A site that mixes aromatic rings, aliphatic side chains and prolines with polar and charged groups poses a double problem: a binder has to cover the greasy surface without leaving buried polar atoms unpaired. Here that site spans helices, strands and loops of a bacterial nuclear transport factor 2 family protein, and the binder is a 68-residue minibinder. All structures and outcomes below are a prediction model's reading of the interface, not laboratory measurements.

Target sequence: MRRLLLLLSLAALALPARAQAPEADPADVGTISAILDAVYDVISGPATEARDWDRFRSLLHPEARLIPLGQRPDSSWAPAVIWSVEDYVAYGSNAFANAPLFQGKGFYEVESARRIERYAHLAHAWSTYESRLDPDEEPFARGINSFQLVHDGARWWVLAITWEQESPATPIPAPYLPE

Starting binder: EDYIEDFYKKLSSSDDEDNKILAGFVEFFYEASGKKEFKSKEEMIDFVALPLNAFFGMTYEEVEKLFE

In silico complex, binder last:
């Protein structure tokens, strides 16, 4: 005997898949504008309130990368980090709650302008952001997010976010500012 | 040699609230690096300068002043 080996083979193939992105709210991922809005909404809030990291994961492709640009001491430019989704979640879940900057306040990132280009299942957005410690305060930073987006036939996914914060050397051009 | 811990202590003990904020960021990147060992003060400054520029817009000159 016999058929037990075949059943064990099928059972091995039926082992649960490794963790995948949580199911998204269809309202978050049905349009390019909706998924951009959802990204800003999910990372914003008071320091006392944990972010909905499952919602965050549901917006970003499991292989997505988050990449801030910075300037090196030799004046060259480079990615400061190249983060996976889980790297950002680990950073954000600690930083938004515990960083001294956010104590008694929070982190609120709001888009102030967007420019979207689409070809079929591929899209790009230039998305100008403003970051605040409190919604009623002036921004402490602004910059531009470059979003790479893909549609898989059922929904939009964020595949990459790269960004640069505005500095005196890199002023945000007028076409990317709010009117 | 513990260049990053000395720098963290200097910033976190400052009366300047901005320096205390920067201390928290530097600690985060240091721990995320797996507590990278630095061969020199210059290597440590280079390590922190990039994320401080990326997240706070600090110039290299401004970062250097934090270590003075």
């Amino acid at each position: 005997m016999r058929r037990l080996l075949l059943l064990l083979s099928l059972a091995a193939l039926a082992l649960p898949a490794r963790a995948q992105a949580p199911e998204a709210d269809p309202a978050d991922v049905g349009t390019i504008s909706a998924i951009l809005d959802a990204v800003y909404d999910v990372i914003s809030g008071p320091a006392t309130e944990a972010r909905d990291w499952d919602r965050f994961r549901s917006l970003l492709h499991p292989e997505a990368r988050l990449i801030p640009l910075g300037q090196r001491p030799d004046s060259s430019w480079a990615p400061a980090v190249i983060w996976s989704v889980e790297d950002y979640v680990a950073y954000g879940s600690n930083a938004f709650a515990n960083a001294p900057l956010f104590q008694g306040k929070g982190f609120y990132e709001v888009e102030s302008a967007r420019r979207i280009e689409r070809y079929a299942h591929l899209a790009h957005a230039w998305s100008t952001y403003e970051s605040r410690l409190d919604p009623d305060e002036e921004p402490f930073a602004r910059g531009i997010n470059s979003f790479q987006l893909v549609h898989d036939g059922a929904r939009w996914w964020v595949l990459a976010i790269t960004w640069e914060q505005e500095s005196p050397a890199t002023p945000i051009p007028a076409p990317y500012l709010p009117e | 040699e513990d260049y990053i811990e000395d720098f963290y202590k200097k910033l976190s003990s400052s009366d300047d609230e901005d320096n205390k904020i920067l201390a928290g960021f530097v600690e985060f990147f240091y721990e995320a690096s797996g507590k990278k060992e630095f061969k020199s003060k210059e290597e440590m400054i280079d390590f922190v300068a990039l994320p401080l520029n990326a997240f706070f817009g600090m110039t290299y000159e401004e970062v250097e002043k934090l270590f003075e």

The starting binder, which the model cannot place on the target with confidence, is the first lead. Each step edits the current lead and is compared with it.

Step 1 makes the edits F29Y, N53K and A54L, and the predicted interaction weakens. They add a hydroxyl to binder helix 2, and a positive charge and extra bulk to helix 3. Neither design docks reliably, so contacts cannot explain the drop, and the lead stays.

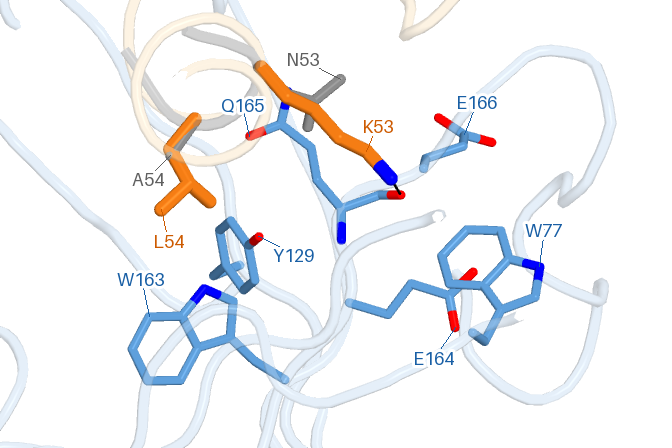
A54L and N53K near target W77, W163 and Q165, with the old binder laid onto the new pose; old side chains are gray, new ones orange and target residues blue. Throughout, dashed lines are the polar contacts of just the one model drawn; only those that persist from model to model count as bonds in the text.

Step 2 introduces G24S and F28V, and the complex is likely no different in strength from the current lead's. Adding a small polar group and trading a ring for a short branched side chain, both in helix 2, leaves the pose unresolved. Neither edit is kept.

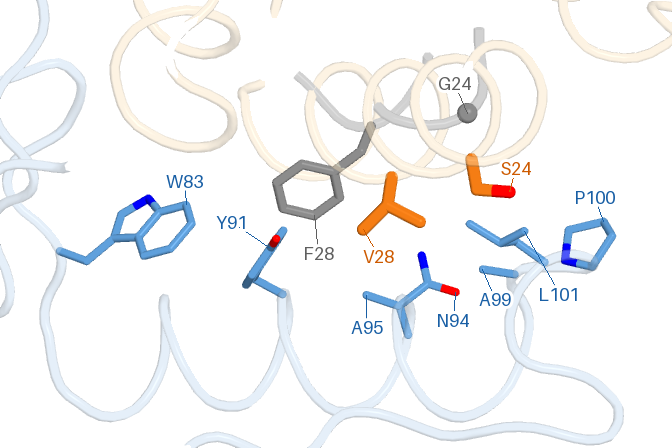
F28V and G24S with target Y91, A95, A99 and P100.

Step 3 brings F28I, D46E and T59P, which seem favorable to predicted binding. A credible pose emerges. In helix 2, binder I28 rests against target Y91, A95 and A99, a largely nonpolar patch. In helix 3, binder E46, a methylene longer than aspartate, forms a salt bridge with target R72 and lies against target P73. Binder P59, in a loop, has no consistent partner yet. The first two offer plausible reasons for the gain, though no edit is isolated. All three enter the lead.

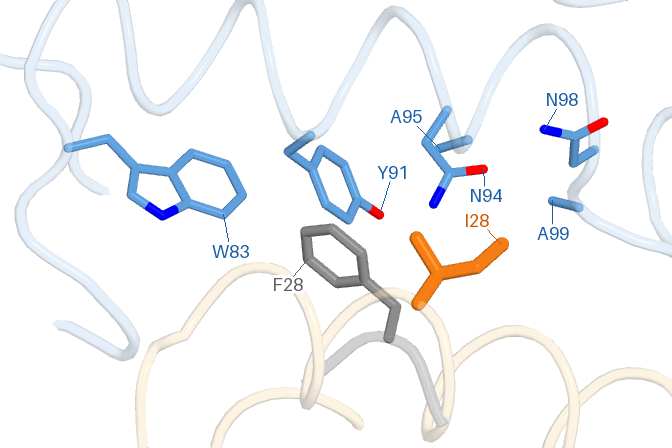
F28I with target Y91, N94, A95 and A99.

Step 4 tests I21Y and L50F, and the variant behaves in the model as a compromised binder. In the lead, I21 of helix 2 contacts target L101, while L50 of helix 3 lies across target G70, Q71, R72 and A80. With rings at both positions the pose becomes uncertain, perhaps because one or both are too bulky. The lead stands.

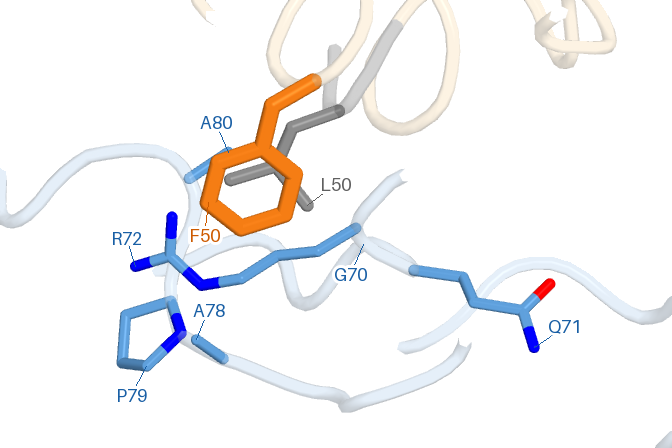
L50F with target G70, Q71, R72 and A80.

Step 5 combines F25M, L50F and F55M, which are predicted to reduce affinity. Binder F25 only grazes target Y91, but F55, in helix 3, sits against target P68 and W83 and makes a backbone hydrogen bond to target Q165. The variant has no dependable pose. Flexible methionine may replace that flat ring poorly, though L50F is again a suspect. The edits are dropped.

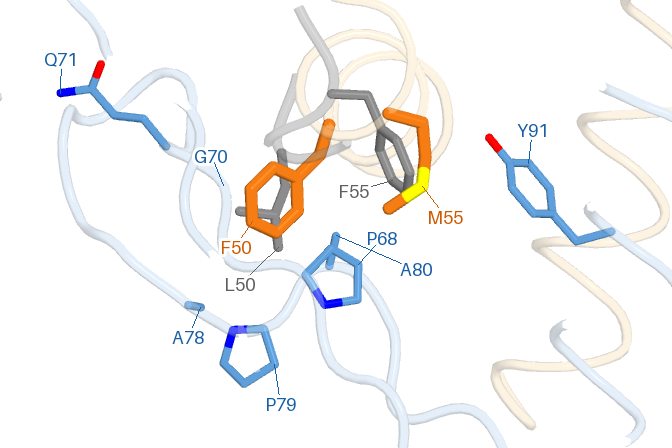
L50F and F55M with target P68, G70, A80 and Y91.

Step 6 introduces E46L and F55G, and the modelled interaction weakens. Leucine cannot pair with the charge of target R72, and glycine offers no side chain to target P68 and W83, besides favoring a helix less. Either loss could explain why the model no longer settles on a pose. The lead is unchanged.

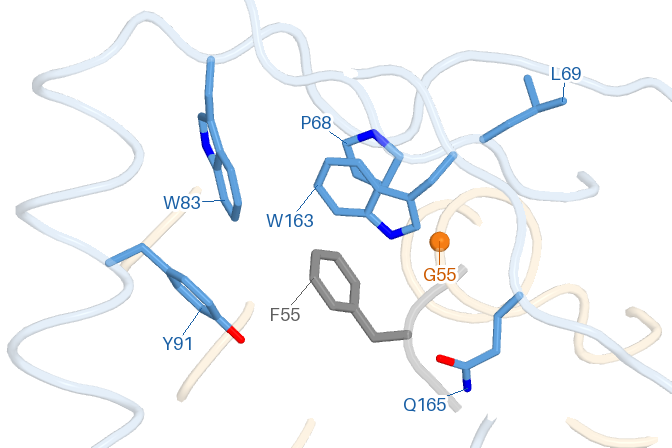
F55G with target P68, W83, Y91 and Q165, the variant laid onto the earlier design's pose.

Step 7 makes Y30H and L50V, and the complex is likely tighter than with the current lead. Binder position 30 has no stable contact before or after. Binder V50 keeps target G70, R72 and A80 but gives up Q71. Meanwhile binder F29 gains packing with target W83, binder E46 with target R72, and binder F55 with target Y91. A smaller residue at 50 may let the helices settle closer, which would also fit the poorer L50F variants. Both edits carry forward.

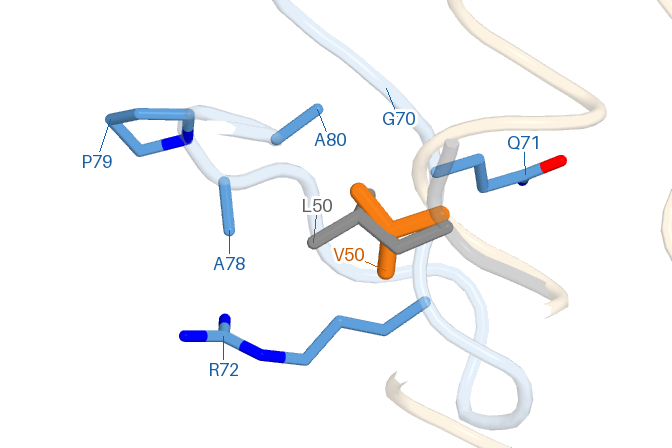
L50V with target G70, Q71, R72 and A80.

Step 8 brings P51A and F55W, which seem strongly favorable to predicted binding. Binder W55 retains the packing with target P68, W83 and Y91 and the backbone bond to target Q165, and adds a hydrogen bond to Y91. An indole suits this spot, offering both a broad face and an NH donor. Binder A51 loses the proline's faint touch on target A80, but probably makes helix 3 more regular. Binder A32 also gains packing with target W83. The credit cannot be divided, and both edits join the lead.

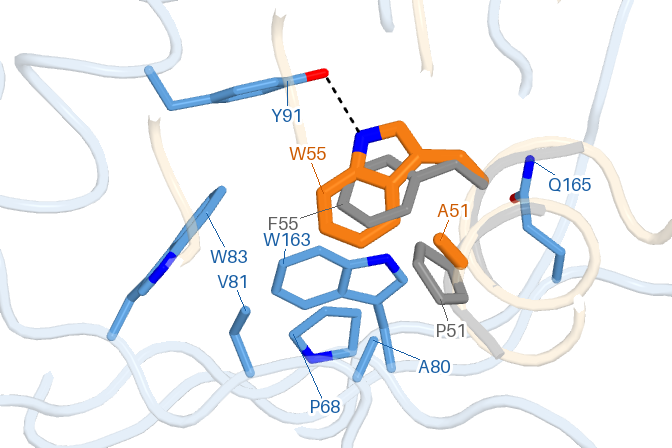
F55W and P51A with target P68, A80, W83, Y91 and Q165.

Step 9 tests E1V and G24V, giving a poorer binder in the model. Binder position 1 stays clear of the target. Binder V24 presses on target P100, which glycine only brushed, so an added contact brings no benefit here. Valine may crowd this edge of helix 2. The lead stays.

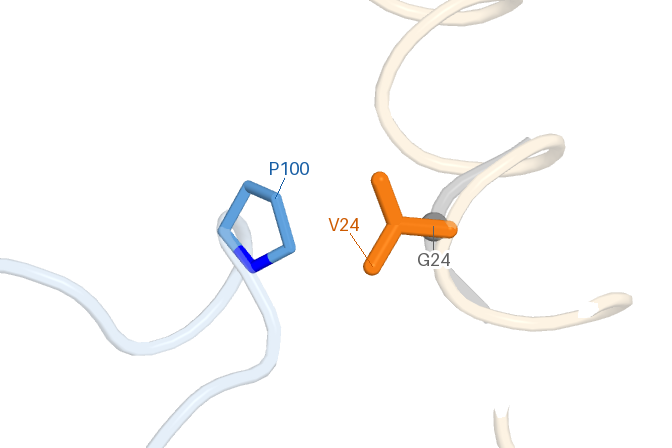
G24V with target P100.

Step 10 pairs I21E with F56L, which is predicted to reduce affinity sharply. Binder residue 21 moves from target L101 to P100, putting a carboxylate beside nonpolar surface. In the loop after helix 3, binder F56 lightly touches target L101 and Q165, whereas L56 reaches only Q165. Uncovering L101 from both sides may be the cost. Neither edit is kept.

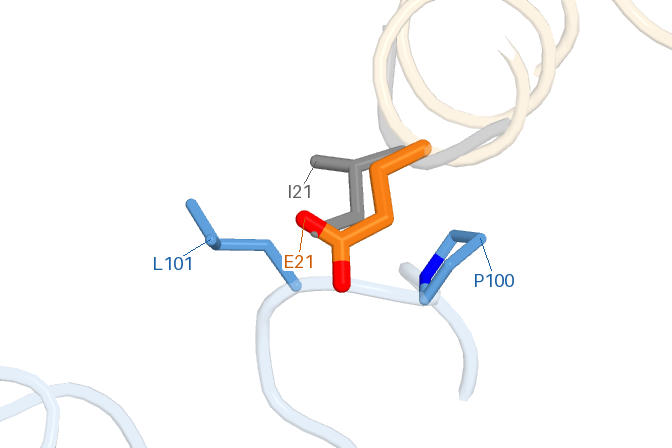
I21E with target P100 and L101.

Step 11 introduces F25H and A49I, and the predicted interaction weakens greatly. Binder H25 trades a marginal contact with target Y91 for packing with target A99, P100 and L101 and a hydrogen bond to the L101 backbone. Binder I49 meets target P73, as alanine did, and binder I21 picks up target P100. However, binder E46 loses its packing with target R72, and binder N53 with target G70. The gains on helix 2 may come at the expense of seating helix 3. The lead stands.

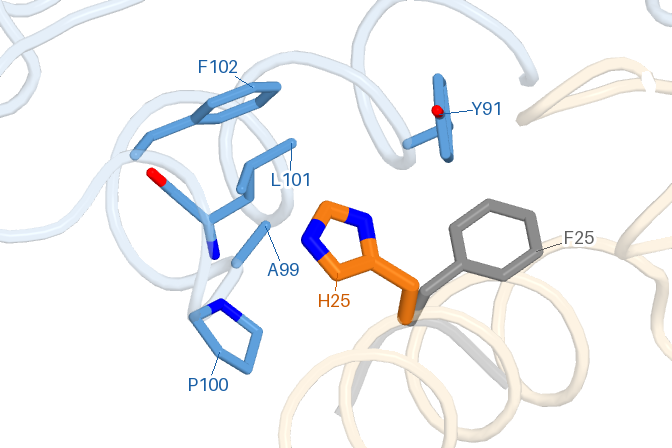
F25H with target Y91, A99, P100 and L101.

Step 12 makes G24V and Y60V, and the complex is likely looser than with the current lead. Binder V24 again meets target P100. In helix 4, binder Y60 lies on target P73, while V60 contacts both P73 and Q71. Losing a ring against proline may matter, but G24V, shared with step 9, could account for the decline. Both are dropped.

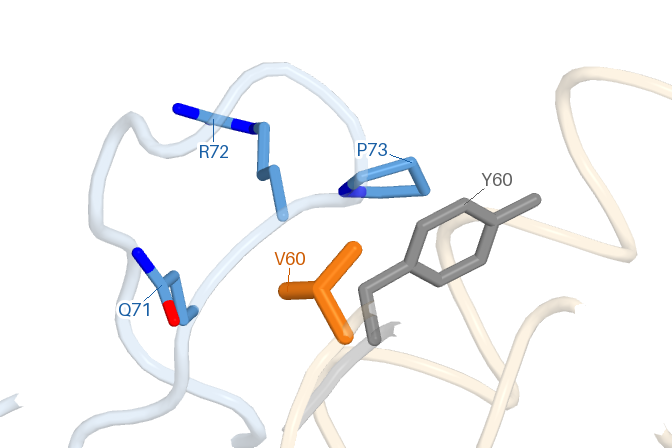
Y60V with target Q71, R72 and P73.

Step 13 brings I21L and N53T, which seem unfavorable to predicted binding. Binder L21 keeps target L101 and adds P100, and binder A54 gains target P68. Binder T53 preserves asparagine's packing and hydrogen bond with target Q71, the bond going to its backbone, but loses target G70. A beta-branched side chain may follow this strand less closely. The lead is unchanged.

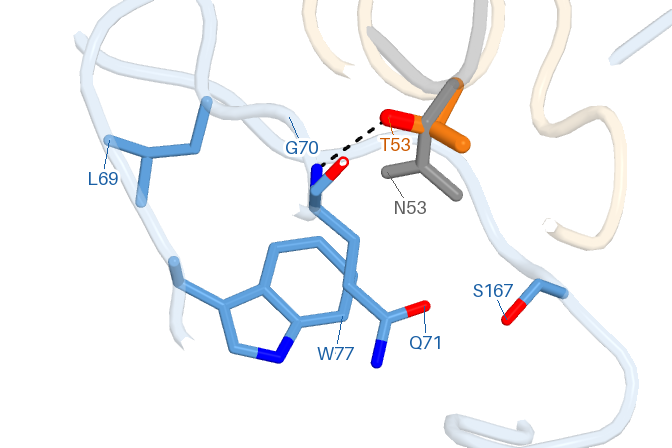
N53T with target L69, G70 and Q71.

Step 14 tests F29W and A32V, and the variant behaves in the model as a badly compromised binder. Binder W29 meets the same target A80, V81 and W83 as phenylalanine. Binder V32 still touches target W83 and Y91, but alanine's backbone hydrogen bond to W83 is gone. The extra bulk probably holds helix 2 away from a snug site. The edits are discarded.

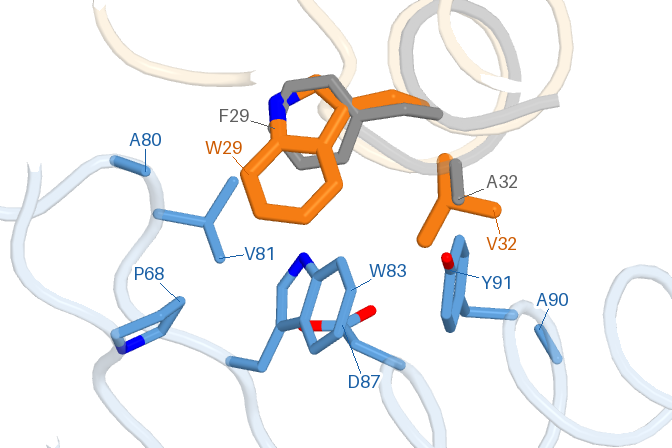
F29W and A32V with target A80, V81, W83 and Y91.

Step 15 combines I21Q and S33D, which are predicted to lower affinity greatly. Binder Q21 puts a polar amide against target P100 and L101. Binder D33, like serine, skims target V81 and W83, but brings a charge to them. Binder F29 loses target A80, while binder F25 gains target Y91. Greater polarity beside nonpolar surface is a plausible cause. The lead stays.

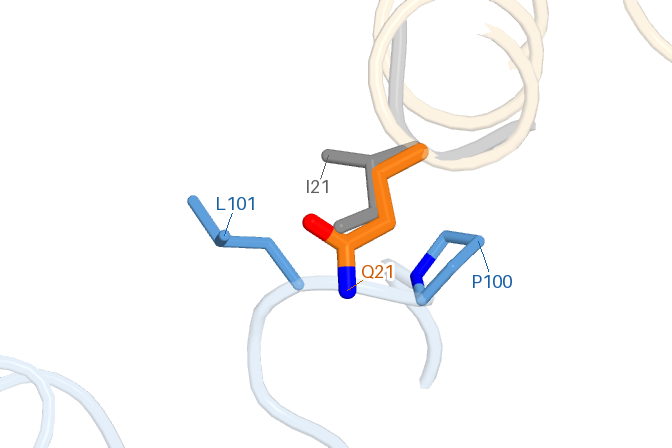
I21Q with target P100 and L101.

Step 16 introduces I28P and N53E, and the modelled interaction weakens severely. In the lead, I28 covers target Y91, N94, A95 and A99, and N53 fits along target G70 and Q71. The variant cannot be placed reliably. Proline probably disrupts helix 2, and glutamate may fit the strand poorly. Neither is kept.

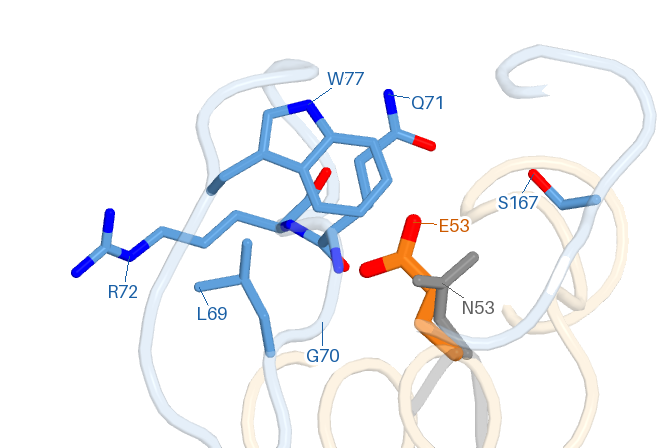
N53E with target G70, Q71 and R72, the variant laid onto the earlier design's pose.

Step 17 makes A49I, W55M and F56L, and the complex is likely far looser than with the current lead. Binder I49 stays on target P73, but M55 retains only the backbone bond to target Q165, losing all of tryptophan's packing and its bond to target Y91. The pose shifts: binder L56 and F25 reach target F140, F25 also meets target L101, and binder I28 meets target F102. Binder I28, F29 and E46 lose packing with target Y91, W83 and R72, respectively. Removing the indole plausibly unmoors the interface, although the other two edits also appeared in much poorer variants. The lead stands.

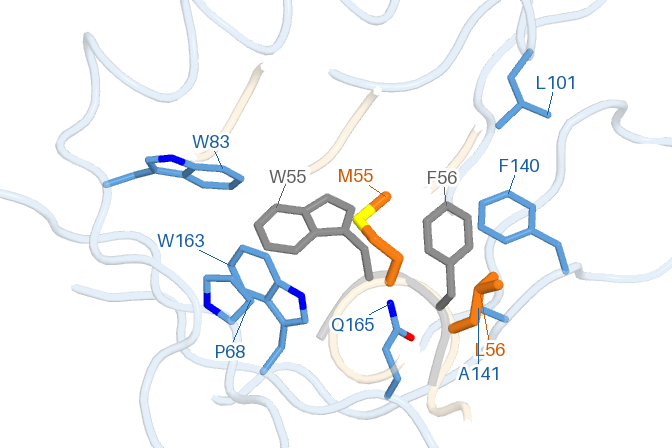
W55M and F56L with target P68, W83, F140 and Q165.

The best design overall comes from step 8 and carries F28I, Y30H, D46E, L50V, P51A, F55W and T59P. It has a confidently modelled interface and is predicted to bind far better than the start.

Final binder: EDYIEDFYKKLSSSDDEDNKILAGFVEIFHEASGKKEFKSKEEMIEFVAVALNAWFGMPYEEVEKLFE

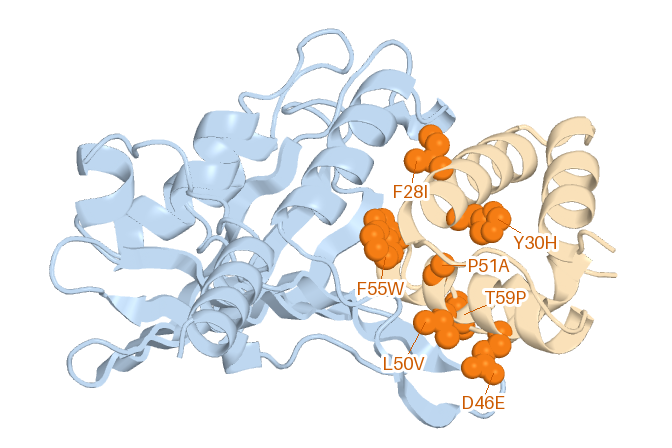
The whole final complex, with the target pale blue, the binder pale orange and side chains that differ from the start as orange spheres.

The predictions favor a tryptophan at binder position 55, set against target P68, W83 and Y91 and hydrogen bonded to Y91. On binder helix 2 they favor closely fitted nonpolar residues: I21 for target L101, I28 for the patch from target Y91 to A99, F29 for target A80, V81 and W83, and a small A32 that permits the backbone bond to W83. On binder helix 3 they favor an acidic E46 for target R72, compact A49 and V50, and the N53 amide beside the target Q71 backbone. Binder Y60 and P59 complete the rim on target P73 and P168.

Since edits always came in groups, the cautions are inferences. The predictions disfavor polar residues at binder position 21, valine at 24, added bulk at 29, 32, 49 or 50, charge at 33, proline within these helices, and loss of the rings at 25, 55 or 56. New contacts around target P100 repeatedly accompany weaker predicted binding, so preserving the fit at target W83, Y91 and R72 appears to matter more than enlarging the footprint.